# Designing a minibinder against the arginine decarboxylase AaxB

The starting design was a 94-residue minibinder that set one of its β-strands alongside a strand of its target, the bacterial pyruvoyl-dependent arginine decarboxylase AaxB. All structures and outcomes here came from computer prediction, and none was measured in the laboratory.

Target sequence: MLFNTPDIYTLVSGISEGTSRLNAFDIAILNAGVGNTNLIKLSSILPPNTKFVNKIDYRRGSLVPIAYGSIVSDRKNETIAASVAIGITEEDGFGVIMEYSGVCTAEEARITVSKMAEDAIKHRKMVLKEIKSIAVEHKVENMGCAFCGVPMWYSEKL

Starting binder sequence: MEKLFEELKKLFSMENKAEQAKAAKSLMKKLEKQAEKIGDDSVPVKFSKKASTLKAGSFKLTHDKNGLWIYNKKTGISYIKSEEGFQELYDALN

The two are predicted to dock like this:
């Protein structure tokens, strides 16, 4: 089976409370707009020649290429955060996606993940054009989840 | 507007943090004046020991010890070194 290279992407986030660890994750990805799809986790690469779009409406059951980070916690009053950052290069918009999740604030996650994206481009000896990032935090009530992702798609299938 | 984009590019490339802070304050004052001319109800630029910030619509430009970012509260997206992000902020002022 061959997967075609995506040509569009966006950034999404979601937080949740759920009845179990997997239910919390399920609700977080629903709130992020990707919960009625099967997520195919990518490691870190944004293909060249992709366009940013504000929103992607997926058909139920779609196989969605996505880089994401998440955290689930059952510790009441614990602040958890998830984040992603795309280090976009001058080489036709080729980019590297980093994710960082942990017991921290969204600001701490955003700062950390942005440095990770910057470092990823530096290691490749490429020129960083820009960073796009999203981070979210959640104070756990019972079973909480925080999720951030860079889902991708195909302009032909819109 | 071309001059403001050039100031932004120079600001992103500055290594000296004190010079960057000065340039950020100058740029934000110019953006504040642009918003005033069109009658925008933008929050004025705020200066503190830790940060300089400007708000325009859903956008916030911040310079602090961690650098310079543009944040859009409507989308939750933060931008660093981004001409696209700056253009969106500038469009919100105009």
């Amino acid at each position: 089976m061959l997967f075609n290279t995506p040509d569009i992407y966006t950034l999404v986030s979601g937080i949740s409370e759920g009845t179990s660890r997997l239910n919390a994750f399920d609700i977080a990805i629903l709130n992020a707009g990707v919960g009625n799809t099967n997520l195919i986790k990518l490691s870190s690469i944004l293909p060249p020649n992709t366009k940013f779009v504000n929103k992607i409406d997926y058909r139920r059951g779609s196989l969605v290429p996505i880089a994401y980070g998440s955290i689930v916690s059952d510790r009441k009053n614990e602040t958890i955060a998830a984040s992603v950052a795309i280090g976009i290069t001058e080489e036709d918009g080729f980019g590297v996606i980093m994710e960082y999740s942990g017991v921290c604030t969204a600001e701490e996650a955003r700062i950390t993940v942005s440095k990770m994206a910057e470092d990823a481009i530096k290691h490749r000896k490429m020129v960083l054009k820009e960073i796009k990032s999203i981070a979210v935090e959640h104070k756990v009530e019972n079973m909480g989840c925080a999720f951030c992702g860079v889902p991708m798609w195909y302009s032909e299938k819109l | 507007m071309e001059k403001l984009f050039e100031e932004l590019k120079k600001l992103f490339s500055m290594e000296n943090k004190a010079e960057q802070a000065k340039a950020a304050k100058s740029l934000m004052k110019k953006l504040e004046k642009q918003a005033e001319k069109i009658g925008d109800d933008s929050v004025p630029v705020k200066f503190s020991k830790k940060a300089s910030t400007l708000k325009a619509g859903s956008f916030k430009l911040t310079h602090d010890k961690n650098g310079l970012w543009i944040y859009n509260k409507k989308t939750g997206i933060s931008y660093i070194k981004s001409e696209e992000g700056f253009q969106e902020l500038y469009d919100a002022l105009n």

In the binder's fifth strand, S78 and I80 made backbone hydrogen bonds with the target's S133 and I131. Beside them, binder I77 rested against target L11 and F52, and binder Y79 against target K132. The binder's N66 and W69 met a target helix at I111, with W69 also reaching R110.

The binder's S82 hydrogen-bonded to target E130, and its E84 formed a salt bridge with target K132. Like charges lay close together too: binder E84 near target E130, and binder D64 near target E107.

## Round 1: F5L, K65E, Q87K

Together, F5L, K65E and Q87K were predicted to be harmless, leaving the design about level with the start. Binder positions 5 and 87 lay in helices and 65 in a loop. None held a steady contact with the target before or after, which fits the lack of change. The edits were not kept.

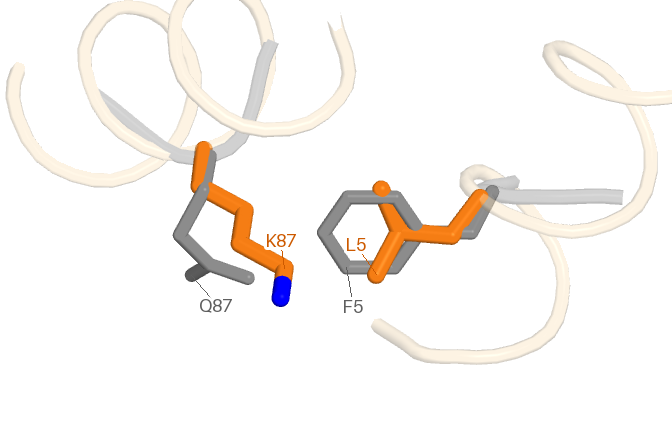
F5L and Q87K, with old side chains gray and new ones orange; target residues, blue in these close-ups, are too distant to appear. Only one of the repeated predictions is pictured each time, with dashes for its possible hydrogen bonds; the text counts only contacts that most of the models share.

## Round 2: I77M, S78T, K81I

With I77M, S78T and K81I, the design came out far behind in the prediction. Binder I77 had covered target L11 and F52, S78 had paired with target S133, and loop residue K81 had only grazed the target. The variant could not be placed reliably. A longer, flexible methionine or a branched threonine may have disturbed the paired strand, but no edit was tested alone.

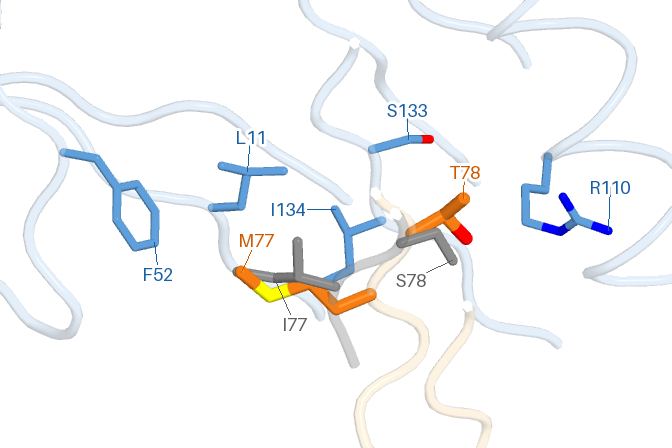
S78T and I77M beside target L11, F52, R110, S133 and I134.

## Round 3: S52N, T62S, Y71E

The combination of S52N, T62S and Y71E was predicted to stabilize the complex. None of these binder strand positions touched the target steadily, before or after. Elsewhere, binder D64 gained a salt bridge with target R110, and binder E84 settled against target F52 and K132. The benefit was presumably indirect, perhaps through an adjustment of the binder's sheet. This became the best design so far.

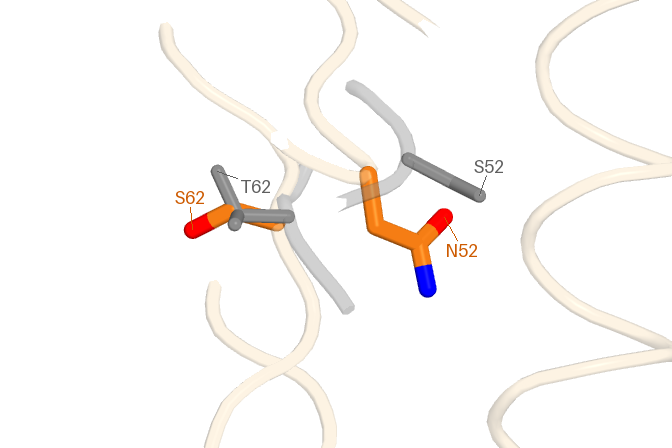
S52N and T62S, with no target residue near enough to draw.

## Round 4: S82N, E84H, E88F

S82N, E84H and E88F made the design far less likely to bind, by the model. Binder S82 had hydrogen-bonded to target E130, E84 had paired with target K132, and E88 had only brushed target F52 and N54. No dependable binding arrangement emerged. Histidine lacks glutamate's negative charge, so losing the salt bridge was one plausible cause. The round 3 design stayed in place.

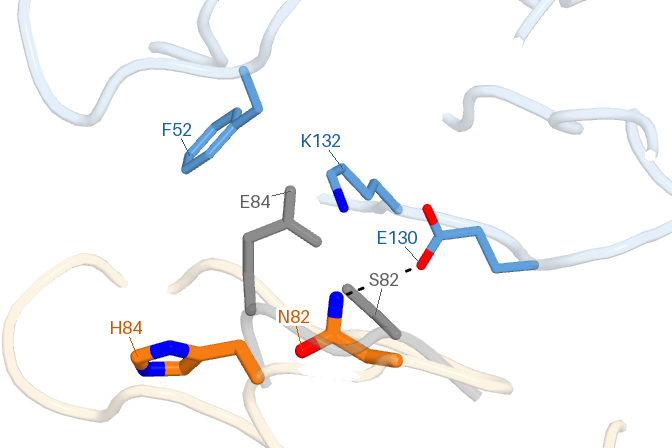
E84H and S82N near target F52, E130 and K132.

## Round 5: D64T, T75I, Y79F

D64T, T75I and Y79F were predicted to be severely damaging, and were dropped. Threonine could not reproduce binder D64's salt bridge with target R110. Phenylalanine retained the ring of binder Y79, which had lain against target K132, but lacked its hydroxyl. Binder T75 had hardly reached target I134. With the variant's placement uncertain, these changes could not be weighed separately.

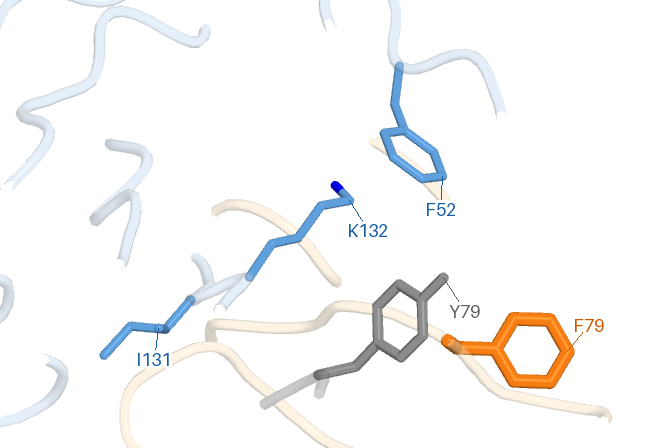
Y79F near target F52, I131 and K132, with the variant laid onto the earlier design's pose.

## Round 6: T75A, Y79P

The pair T75A and Y79P fell far behind in the prediction and was discarded. Binder T75 had little contact to lose, whereas Y79 sat between the strand-pairing residues and leaned on target K132. Proline has no aromatic ring or backbone NH, and it fits poorly within a β-strand. That made it the likelier reason the model found no convincing complex.

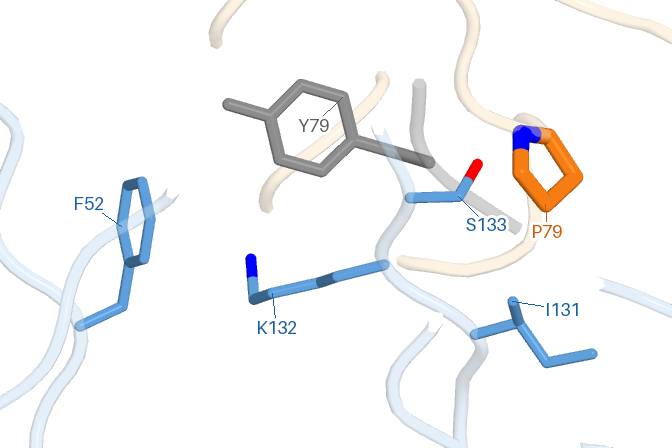
Y79P beside target F52, I131, K132 and S133.

## Round 7: N66E, K81D, S82K

Introducing N66E, K81D and S82K was predicted to be very harmful. These binder loop edits put an acid where N66 had touched hydrophobic target I111, reversed a charge near target K129 and E130, and replaced the serine bonded to E130. Lysine might seem a natural partner for E130, yet the variant had no well-defined position on the target. The edits were set aside.

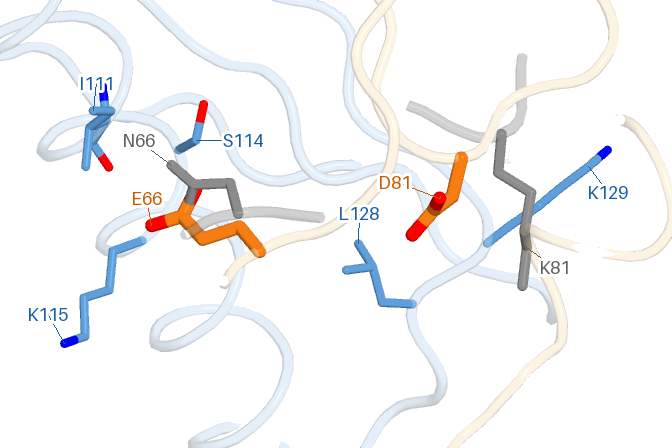
N66E and K81D near target I111, S114, K115, L128 and K129, with the variant laid onto the earlier design's pose.

## Round 8: M28F, K65E

M28F and K65E came out ahead in the prediction. Binder helix position 28 stayed clear of the interface, while E65, unlike the earlier lysine, lay against target I111, probably through its methylene groups. Binder D64 also reached I111 as N66 left it, and binder W69 gained target I131 and S133.

K65E had made no steady contact in round 1, so its effect may have depended on the surrounding sequence. Both edits were carried forward.

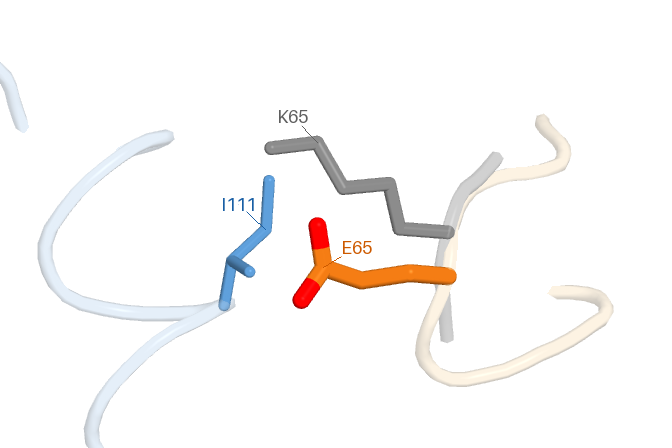
K65E beside target I111.

## Round 9: F5L, A56I, I77V

The edits F5L, A56I and I77V were predicted to be advantageous. Binder positions 5 and 56 remained without steady target contacts. Shortening binder I77 to valine preserved its contact with target L11 but gave up target F52, which binder Y79 now met. Binder N66 returned to target I111, while binder E84 lost its close packing on target K132 but kept the salt bridge.

The smaller valine may have let the tyrosine approach F52, although the distant edits could also have contributed. This became the best design so far.

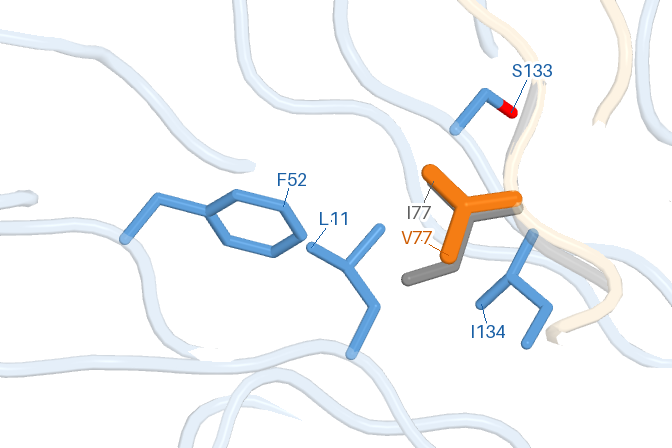
I77V among target L11, F52, S133 and I134.

## Round 10: W69T, T75W, S78E

W69T, T75W and S78E were predicted to destabilize the complex greatly. Binder W69 had spanned target R110, S114, I131 and S133, whereas threonine scarcely reached R110. Binder Y79 also lost target F52.

There were gains: binder W75 met target N54, and binder E78 formed a salt bridge with target R110 while retaining its backbone bond. These apparently could not make up for the lost aromatic contacts, and the variant was dropped.

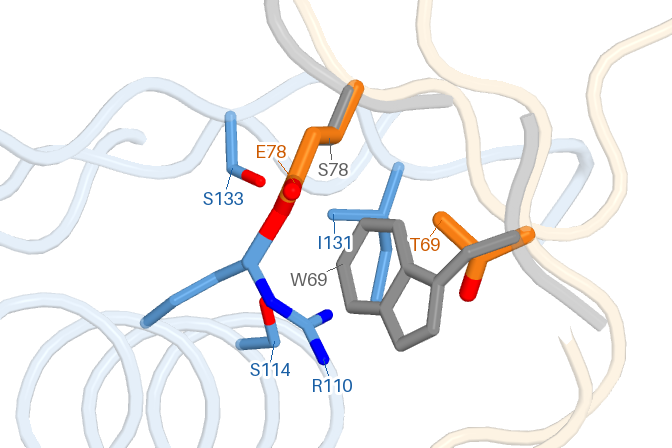
S78E and W69T facing target R110, S114, I131 and S133.

## Round 11: W69Y, K81R

With W69Y and K81R, the design was much less likely to bind, by the model. Binder Y69 hydrogen-bonded to target R110 and S114 but no longer covered I131 and S133. Binder K81 had by now rested on target K129 and E130, which arginine only skimmed.

Binder K17 gained a salt bridge with target E118, binder N66 moved from target I111 to S114, and binder Y79 left target F52. New polar bonds again seemed a poor exchange for broad packing, and neither edit was kept.

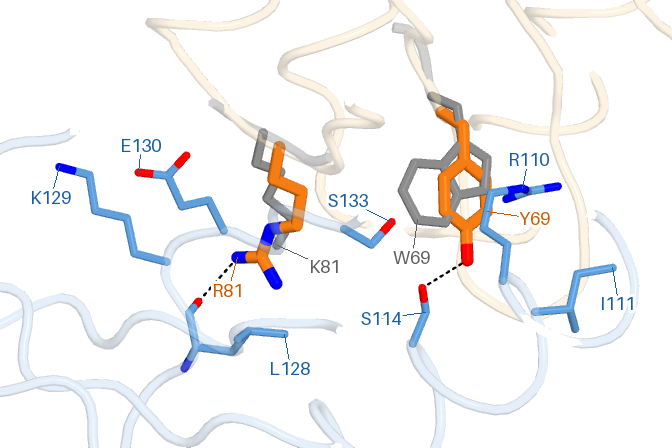
W69Y and K81R with target R110, I111, S114, L128, K129, E130 and S133.

## Round 12: G76Y, I80L, E84K

The prediction put G76Y, I80L and E84K far behind the best design so far. Binder Y76 added contact with target I134, and L80 preserved the backbone bond and packing with target I131. Binder K84 still touched target F52 and escaped the like-charge pairing with E130, but forfeited the salt bridge to K132. Binder N66 and Y79 also lost target I111 and F52, respectively. The charge reversal was a plausible contributor, and the variant was abandoned.

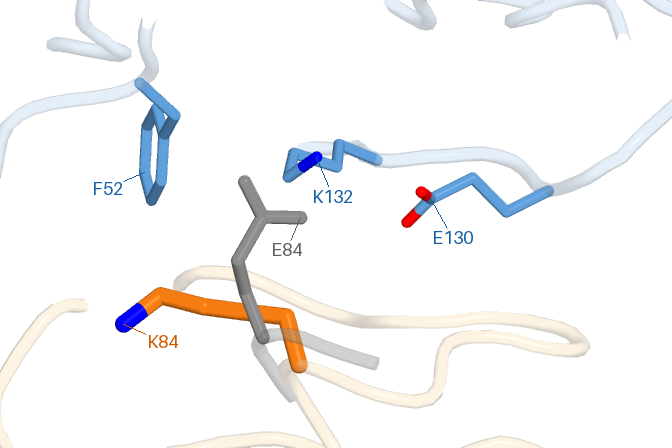
E84K near target F52, E130 and K132.

## Round 13: G76S, V77F, K81S

G76S, V77F and K81S were predicted to be highly damaging. Binder S76 reached target I134, and F77 spread across target L11, F52 and I134. However, binder S81 largely withdrew from target K129 and E130, binder N66 lost its packing on target I111, and binder W69 lost target S133. Extra bulk at one end of the strand may have shifted the rest of the interface. These edits were not retained.

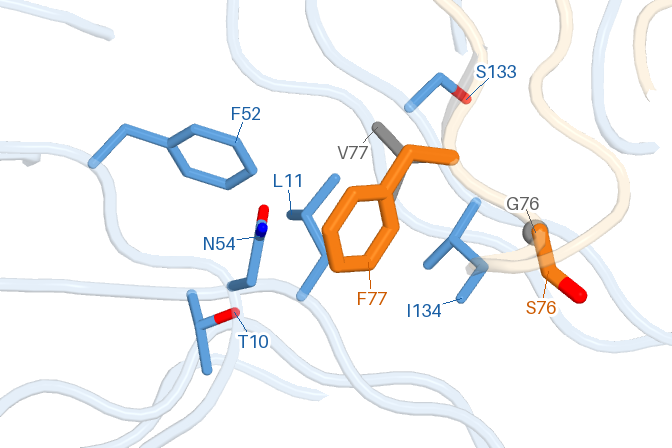
V77F and G76S among target T10, L11, F52, N54, S133 and I134.

## Round 14: E65P, T75S, S82E

The set E65P, T75S and S82E was predicted to destabilize the complex substantially. Binder P65 kept little hold on target I111, and position 75 remained marginal. Binder E82 gained a salt bridge with target K132, but replaced serine's hydrogen bond to target E130 with a probably repulsive meeting of acids.

Although binder S78 gained a hydrogen bond to target R110, binder Y79 and E84 both left target F52, and binder K81 left target E130. The round 9 design remained in place.

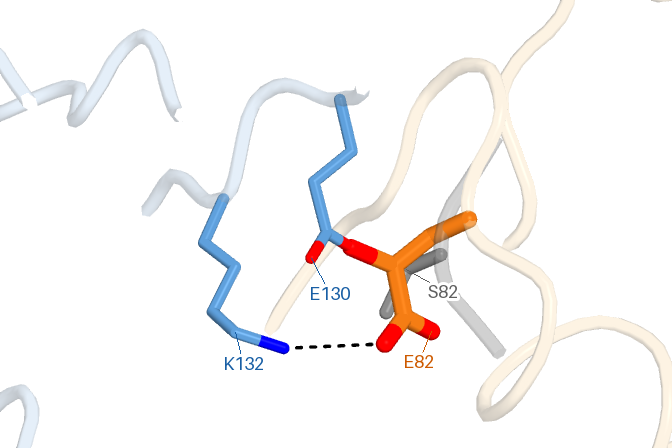
S82E beside target E130 and K132.

## Round 15: W69D, S78Y, Y79E

W69D, S78Y and Y79E came out far behind in the prediction. Acids replaced the binder rings that had covered the target from R110 to S133 and at F52 and K132, while a bulky tyrosine replaced the serine paired with target S133. The model could not settle on a complex. Nearby positive charges on the target apparently did not make acids adequate substitutes for these rings.

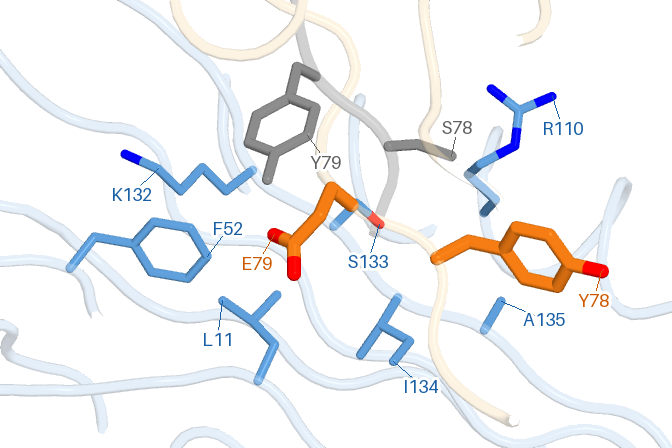
S78Y and Y79E near target L11, F52, R110, K132, S133, I134 and A135, with the variant laid onto the earlier design's pose.

## The final design and what the target favors

The best design overall came from round 9 and carried F5L, M28F, S52N, A56I, T62S, K65E, Y71E and I77V. It came out far ahead of the start in the prediction, with a confidently modelled interface.

Final binder sequence: MEKLLEELKKLFSMENKAEQAKAAKSLFKKLEKQAEKIGDDSVPVKFSKKANTLKIGSFKLSHDENGLWIENKKTGVSYIKSEEGFQELYDALN

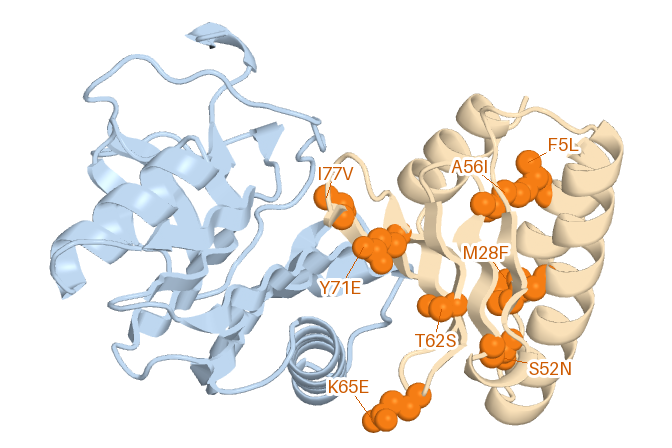
The final complex, with the target pale blue, the binder pale orange and side chains that differ from the start as orange spheres.

Because edits came in groups, preferences at single positions remain inferences. The predictions favored an intact binder strand, with S78 and I80 bonded to the backbone of target S133 and I131. Around it they favored a broad tryptophan at binder position 69, bridging the target's helix and strand, a tyrosine at 79 against target F52 and K132, and a compact hydrophobic residue at 77 against target L11.

At the edges, they favored binder acids at 64 and 84 for target R110 and K132, a serine at 82 for target E130, and a lysine at 81 along target K129 and E130. Binder E65 and N66 covered target I111, with N66 also bonding to its backbone.

The predictions argued against proline or added bulk in the paired strand, against removing the established salt bridges, and against trading aromatic packing for new polar bonds. They favored leaving this core largely intact while varying binder residues away from the interface.